# Side-chain changes in a nanobody modelled against toxin CcdB

A proline set in a strand of toxin CcdB from a Geminicoccaceae bacterium lay at the centre of the site studied here, with hydrophobic side chains and polar loops nearby. The binder was a 112-residue nanobody (VHH). All complexes were modelled, and all binding outcomes were predicted from those models rather than measured.

Target sequence: MKQFDIVRYESTFGLVIESDLIPKERWVLVAPLIRNLPRAGALNPVIPVAGIDHVLHIRSMASVRRDALEDTGENVIDSRDAVIRAVDFLICGI

Starting nanobody: EVQLVESGGGLVQAGGSLRLSCVASGIDYQLLSMAWYRQPPGNERDWVATIQVFGRTYADSVKGRFTVSRDNAKNTLYLQMNSLEPEDTATYYCWDDLHGIWGQGTLVTVSS

Here is the predicted structure of the unmutated complex.
């Protein structure tokens, strides 16, 4: 799994948040991608998953066991700036 | 208006199984944290299980016998209860942590 990979936990998509520079462990930091969630702007940006808009709910990110996640093969590097802004907003309020 | 409606309760013999459902309306709740609680007759409401987006946790008394899950397309939370015991007799409630809302409850009676 690499940063900005789309993964799946049961019926919910997730986005890998942690940097690829972090040593691989049994856990990975993932934020959920939710369809039909009202947007809150920079904190909850819209990320397309297979052409369908999802909302990244950054506050709900969590450490998840890698063996509980399924790789989808999709990576959303094009959304990097929106994702990083959401993390910055959550942590720093800017 | 957010509302939670439980169903699937009933009378079952010890060793049997039931699946409870909790249907949410008024929100798109692919969300965050929801739980099952139960209130045995004459007792306080006890935590049973919590479902988070990427996690499932259970009370020790039900671990290995109960499974919580959800179907985001149907806005529905499930509690699969296996190997039921008379001590599992209670009214079961679903709880939406985000909005602080209880369902009305569904009665489960486990007979010997």

Numbering was sequential along each chain, with no antibody scheme. In the starting model, Val53 and Phe54 of the nanobody's CDR2 loop lay against that proline, target Pro32, while CDR1 met target Ile34, Arg35 and Leu37. Framework Asn72 hydrogen-bonded to target Thr12. Each trial changed the best nanobody so far, called the parent.

## Gln52→Glu/His99→Arg

Gln52→Glu/His99→Arg probably bound more loosely than the parent, by prediction. Neither Gln52 (CDR2) nor His99 (CDR3) had made steady contact with the target, and the variant could not be placed reliably, so contacts offered no explanation.

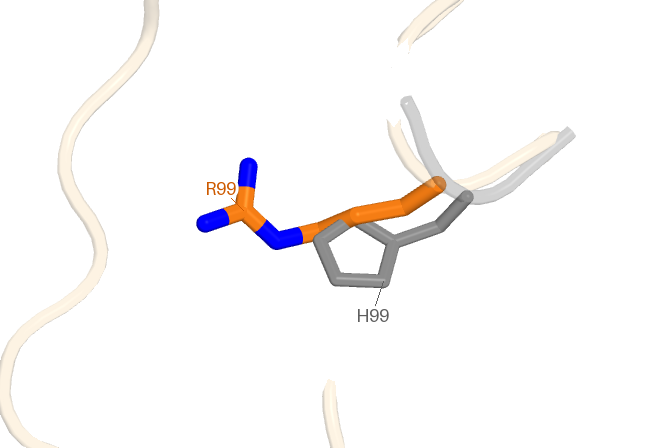
His99→Arg is overlaid on the parent's pose, with the old side chain gray and the new one orange; target residues, blue in close-ups, are too distant to appear. Here and below, any dashes link polar atoms that lie close in one sampled model; the discussion ignores those that don't recur across predictions.

## Leu32→Ala/Phe54→Ile

Of the parent and the Leu32→Ala/Phe54→Ile variant, the better predicted binder was the parent. Leu32 (CDR1) had no steady contact, but Phe54 had rested against target Tyr9, Val30, Ala31, Pro32 and Val64. The variant's pose was uncertain. A smaller, branched isoleucine may have covered this hydrophobic patch less well than a flat ring.

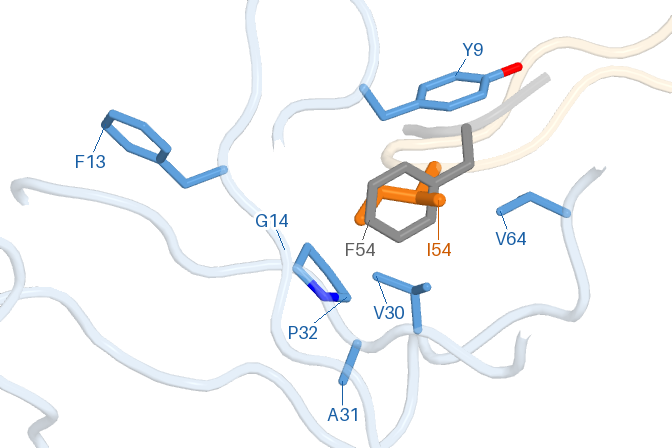
Phe54→Ile is shown with target residues including Tyr9, Val30, Pro32 and Val64.

## Gln30→Phe/Arg56→Trp

Gln30→Phe/Arg56→Trp produced weaker predicted binding. Gln30 (CDR1) had lain against target Ile34 and hydrogen-bonded to the backbone of target Arg35, while Arg56 (CDR2) formed a salt bridge with target Glu10. No dependable pose emerged. Phenylalanine has no hydrogen-bonding side-chain group and tryptophan no charge, so either loss could have mattered.

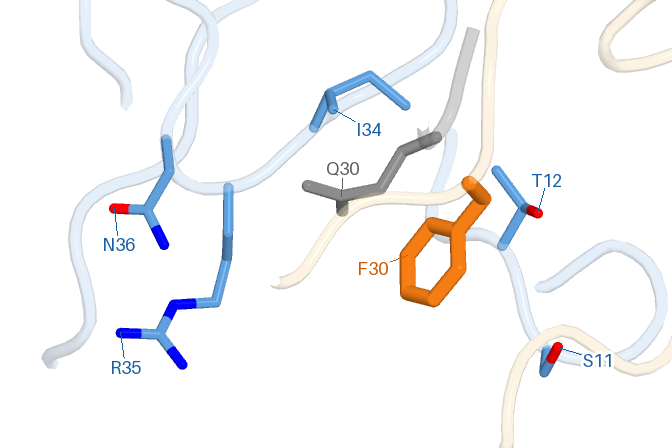
Gln30→Phe is shown with target Ser11, Thr12, Ile34, Arg35 and Asn36.

## Leu32→Tyr/Phe54→Ile

With Leu32→Tyr/Phe54→Ile, modelled binding appeared diminished, and the pose was unresolved. Isoleucine at binder position 54 had now fared poorly alongside both a small and a large residue at 32, which pointed toward loss of the Phe54 ring without proving it.

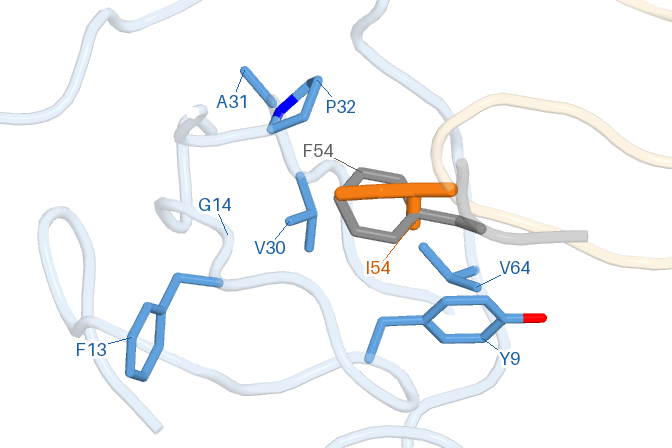
Phe54→Ile is shown near target Tyr9, Val30, Ala31, Pro32 and Val64.

## Asp28→Gly/Arg56→Ser

Asp28→Gly/Arg56→Ser was predicted to bind more loosely than the parent. Asp28 (CDR1) had only grazed target Asn36 and Leu37. The variant had no reliable placement, but a short, neutral serine could not have replaced Arg56's salt bridge to target Glu10. Glycine may also have made CDR1 more flexible.

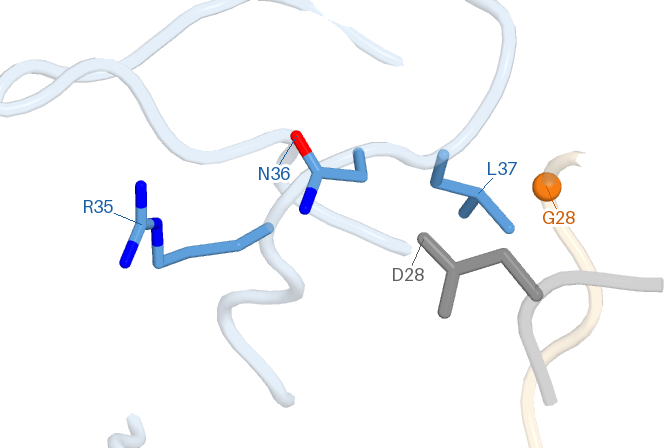
Asp28→Gly is overlaid on the parent's pose beside target Arg35, Asn36 and Leu37.

## Phe54→Tyr/Gly55→Ala

Between Phe54→Tyr/Gly55→Ala and the parent, the prediction favored the parent. Gly55 (CDR2) had brushed target Tyr9, and the variant's position remained uncertain. The added hydroxyl may have suited the hydrophobic patch poorly, or alanine may have restricted a backbone shape that glycine allowed.

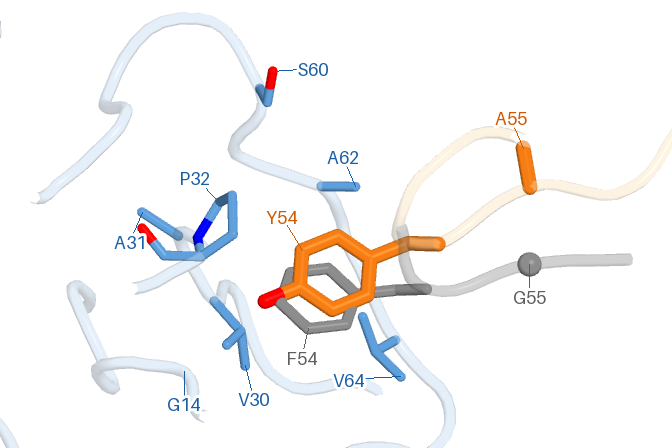
Phe54→Tyr/Gly55→Ala is shown with target residues including Val30, Pro32, Ala62 and Val64.

## Gln30→Glu/Ser33→Gly

Gln30→Glu/Ser33→Gly left predicted binding essentially unaltered. Glu30 stayed against target Ile34 but, lacking an amide donor, made no hydrogen bond to the target's Arg35 backbone. Binder position 33 (CDR1) had no steady contact before or after. New packing of Tyr29 on target Leu37 and Pro38, and of Leu32 on target Ile34, may have compensated. The parent was retained.

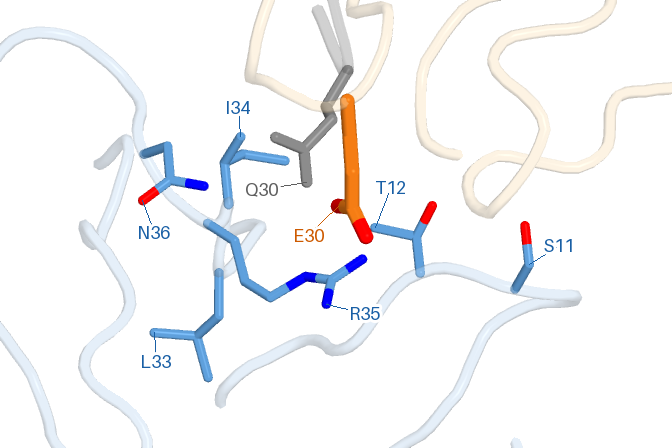
Gln30→Glu is shown with target residues including Thr12, Ile34 and Arg35.

## Leu98→Tyr/Gly100→Lys

In the presence of Leu98→Tyr/Gly100→Lys, predicted binding appeared enhanced. Neither CDR3 position had made steady contact; afterwards Tyr98 just reached target Arg39, and Lys100 remained free. The pose shifted, giving Asp28 a backbone hydrogen bond to target Asn36 and bringing Tyr29 against target Asn36 and Leu37. The benefit may therefore have come indirectly, through the seating of CDR1. Both changes were carried forward.

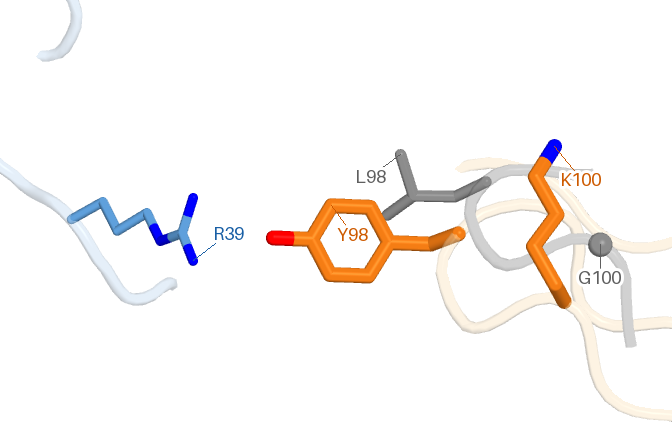
Leu98→Tyr/Gly100→Lys is shown with target Arg39.

## Asp28→His/Gly55→Gln/Arg56→Thr

Asp28→His/Gly55→Gln/Arg56→Thr was probably a looser binder than the parent in the models. His28 kept the backbone hydrogen bond to target Asn36 but lost the packing, and Gln55 had no steady contact. Thr56 gave up both Arg56's salt bridge to target Glu10 and its hydrogen bond to target Tyr9, plausibly the main cost. New packing of Gln30 on target Thr12 did not make up for these losses.

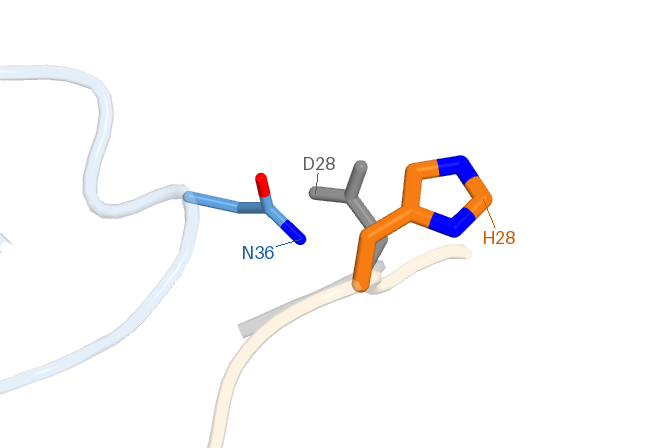
Asp28→His is shown with target Asn36.

## Asp28→Asn/Tyr98→Phe

Of the parent and the Asp28→Asn/Tyr98→Phe variant, neither was the better predicted binder. Asn28 preserved both the backbone hydrogen bond and the packing with target Asn36, suggesting that shape mattered more than charge there. Phe98 settled against target Pro38 and Arg39, and Phe54 additionally reached target Ala62, with no net benefit. The parent stayed.

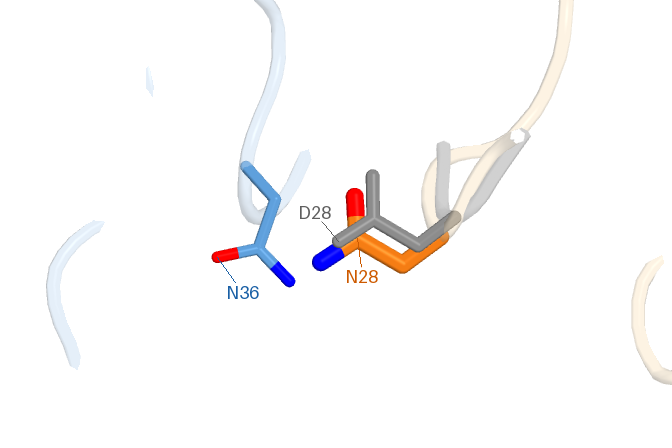
Asp28→Asn is shown with target Asn36.

## Gln52→Glu/His99→Asn

Gln52→Glu/His99→Asn produced tighter predicted binding. Neither position made steady contact before or after, and the only gain, Gln30 against target Thr12, explained little. Glu52 had fared poorly when paired with Arg99, so the residue at 99 may have made the difference, although the parent also differed. Both changes entered the parent.

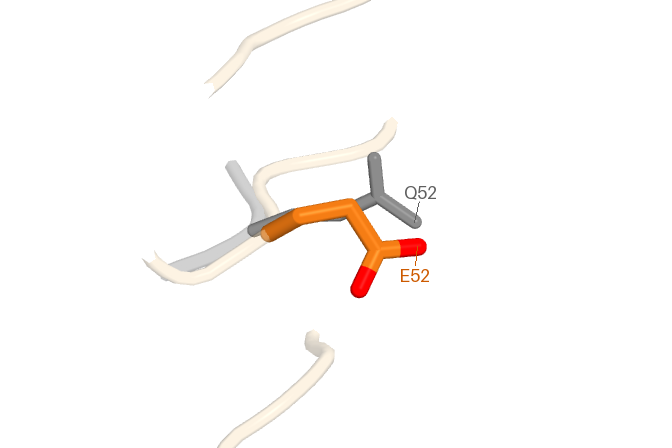
Gln52→Glu is shown with no target residue near enough to draw.

## Asp28→Trp/Leu32→Tyr

With Asp28→Trp/Leu32→Tyr, predicted binding appeared diminished. Leu32 had by now nestled against target Ile34, Leu37 and His57; Tyr32 made no steady contact, and Trp28 lost its hold on target Asn36. The pose shifted, with Leu31 taking over target Ile34 and His57 while Tyr29, Gln30 and Val53 each lost a contact. Tryptophan's bulk or tyrosine's hydroxyl may have unseated CDR1.

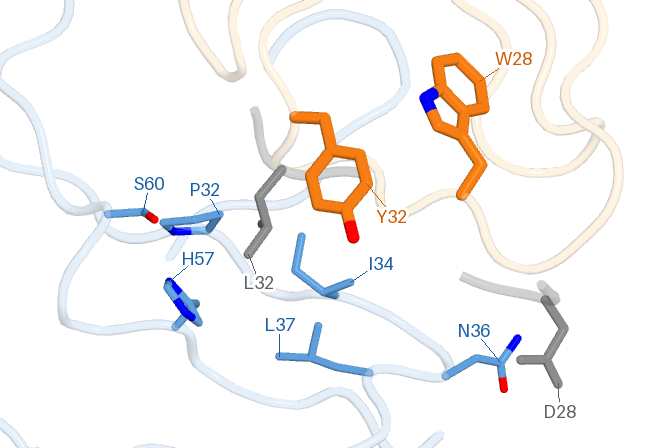
Asp28→Trp/Leu32→Tyr is shown with target residues including Ile34, Asn36, Leu37 and His57.

## Tyr29→Leu/Gly55→Leu/Tyr98→Lys

Tyr29→Leu/Gly55→Leu/Tyr98→Lys was expected to bind more loosely than the parent. Tyr29 had covered target Asn36, Leu37 and Pro38, while Tyr98 lay on target Leu37 and hydrogen-bonded to the target's Pro38 backbone. Neither replacement kept steady contact, and Leu55, like glycine, merely brushed target Tyr9. The pose moved, Leu31 gained packing, and Asp28 left target Asn36. The two tyrosines may have jointly anchored the nanobody on this target loop.

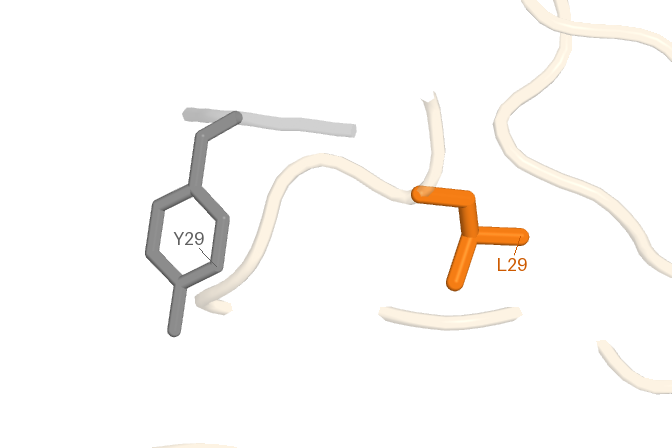
Tyr29→Leu is shown with the parent overlaid on the new pose and no target residue close enough to draw.

## Tyr29→Phe/Phe54→Leu

Of the parent and the Tyr29→Phe/Phe54→Leu variant, the parent was by far the better predicted binder. Phe29 lost all of tyrosine's steady contacts. Leu54 stayed on the hydrophobic patch, trading target Ala31 for Ala62, so occupying that patch was not sufficient. The pose shifted, again separating Asp28 from target Asn36 and breaking Gln30's hydrogen bond to target Thr12. The missing hydroxyl at 29, the missing ring at 54, or both could have been responsible.

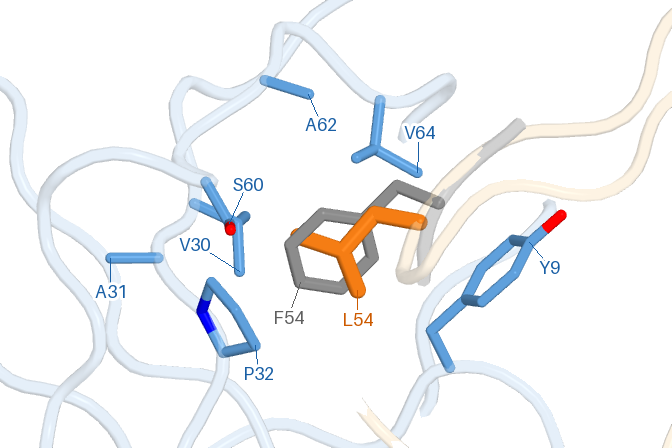
Phe54→Leu is shown with target residues including Tyr9, Val30, Pro32, Ala62 and Val64.

## Tyr29→Thr/Val53→Phe

Tyr29→Thr/Val53→Phe produced much weaker predicted binding. The small Thr29 only skimmed target Asn36 and Leu37. Phe53 kept valine's contacts with target Thr12 and Pro32 and added target Ile34 and Ser60, yet Gln30 lost target Thr12 and Leu32 lost target Leu37. The larger ring may have crowded CDR1 just as the loss of Tyr29 reduced its support.

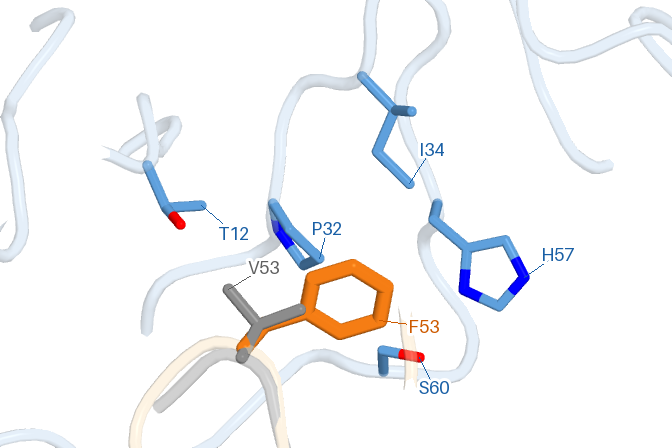
Val53→Phe is shown with target Thr12, Pro32, Ile34, His57 and Ser60.

## Phe54→Asn/Tyr98→Ser

In the presence of Phe54→Asn/Tyr98→Ser, modelled binding appeared greatly diminished, and no trustworthy pose was found. Small polar side chains had replaced two rings, one on the patch around target Pro32 and one on target Leu37. Hydrophobic packing was presumably lost at both sites.

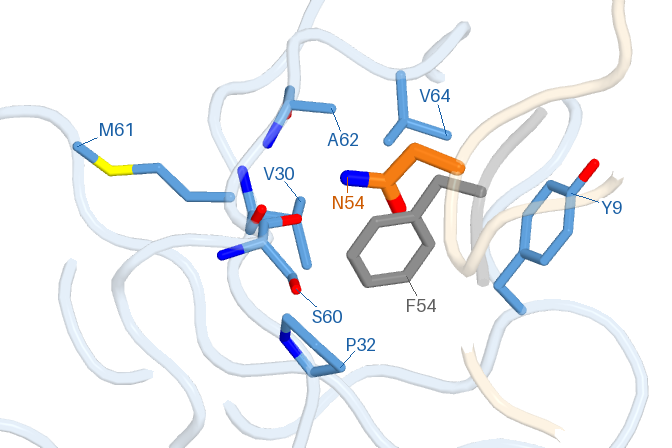
Phe54→Asn is overlaid on the parent's pose near target Tyr9, Val30, Pro32 and Val64.

## Leu32→Phe/Ser33→Arg/Asp97→Glu

Leu32→Phe/Ser33→Arg/Asp97→Glu probably bound more tightly than the parent, by prediction. Phe32 met the same target residues as leucine (Ile34, Leu37 and His57), perhaps filling the space better. The long Arg33 hydrogen-bonded to target Ser60, whereas serine had made no steady contact. Position 97 (CDR3) stayed free. Asp28 and Gln30 gained backbone hydrogen bonds with target Arg35, although they and Tyr29 each lost some packing. No single change could be credited, and all three were kept.

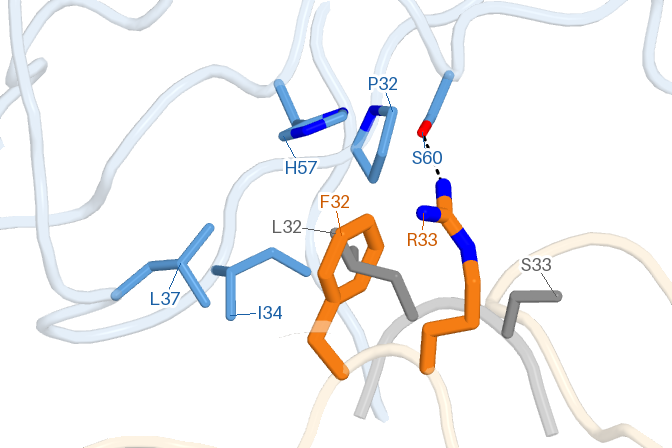
Leu32→Phe/Ser33→Arg is shown with target Pro32, Ile34, Leu37, His57 and Ser60.

## The resulting design and the target's preferences

The best design overall carried Leu32→Phe/Ser33→Arg/Gln52→Glu/Asp97→Glu/Leu98→Tyr/His99→Asn/Gly100→Lys. It was predicted to bind far better than the starting nanobody, with moderate confidence in the modelled interface.

Final nanobody: EVQLVESGGGLVQAGGSLRLSCVASGIDYQLFRMAWYRQPPGNERDWVATIEVFGRTYADSVKGRFTVSRDNAKNTLYLQMNSLEPEDTATYYCWDEYNKIWGQGTLVTVSS

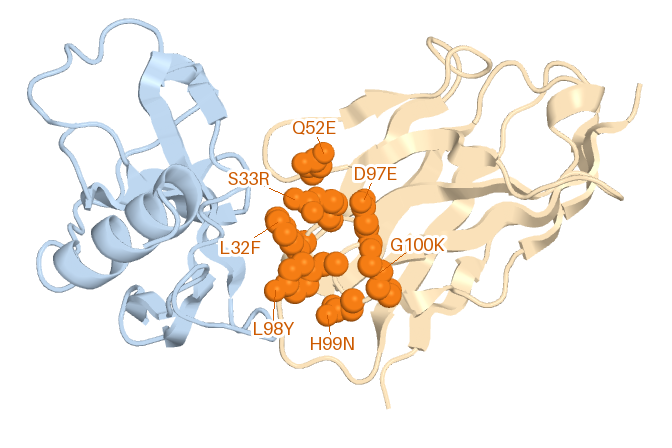
The final complex is shown with the target pale blue, the binder pale orange and the changed side chains as orange spheres.

Because changes always came in groups, preferences at single positions remained inferences. In CDR2, the predictions favored phenylalanine at 54 on the hydrophobic patch around target Pro32, a compact valine at 53, glycine at 55, and arginine at 56 to pair with target Glu10.

In CDR1, they favored aspartate or asparagine at 28 and glutamine at 30 for hydrogen bonds along target Arg35 and Asn36, with glutamate tolerated at 30. Tyrosine suited position 29, against target Asn36 and Pro38. The best design also placed a nonpolar ring at 32 against target Ile34, Leu37 and His57, and a long hydrogen-bond donor at 33 to reach target Ser60. In CDR3, an aromatic residue was favored at 98 beside target Leu37, Pro38 and Arg39, and Asn99 ultimately hydrogen-bonded to that arginine.

The predictions argued against replacing the binder's Tyr29, Phe54, Gly55 or Arg56, removing the ring at 98, or placing tyrosine at 32 or large rings at 28, 30 or 53.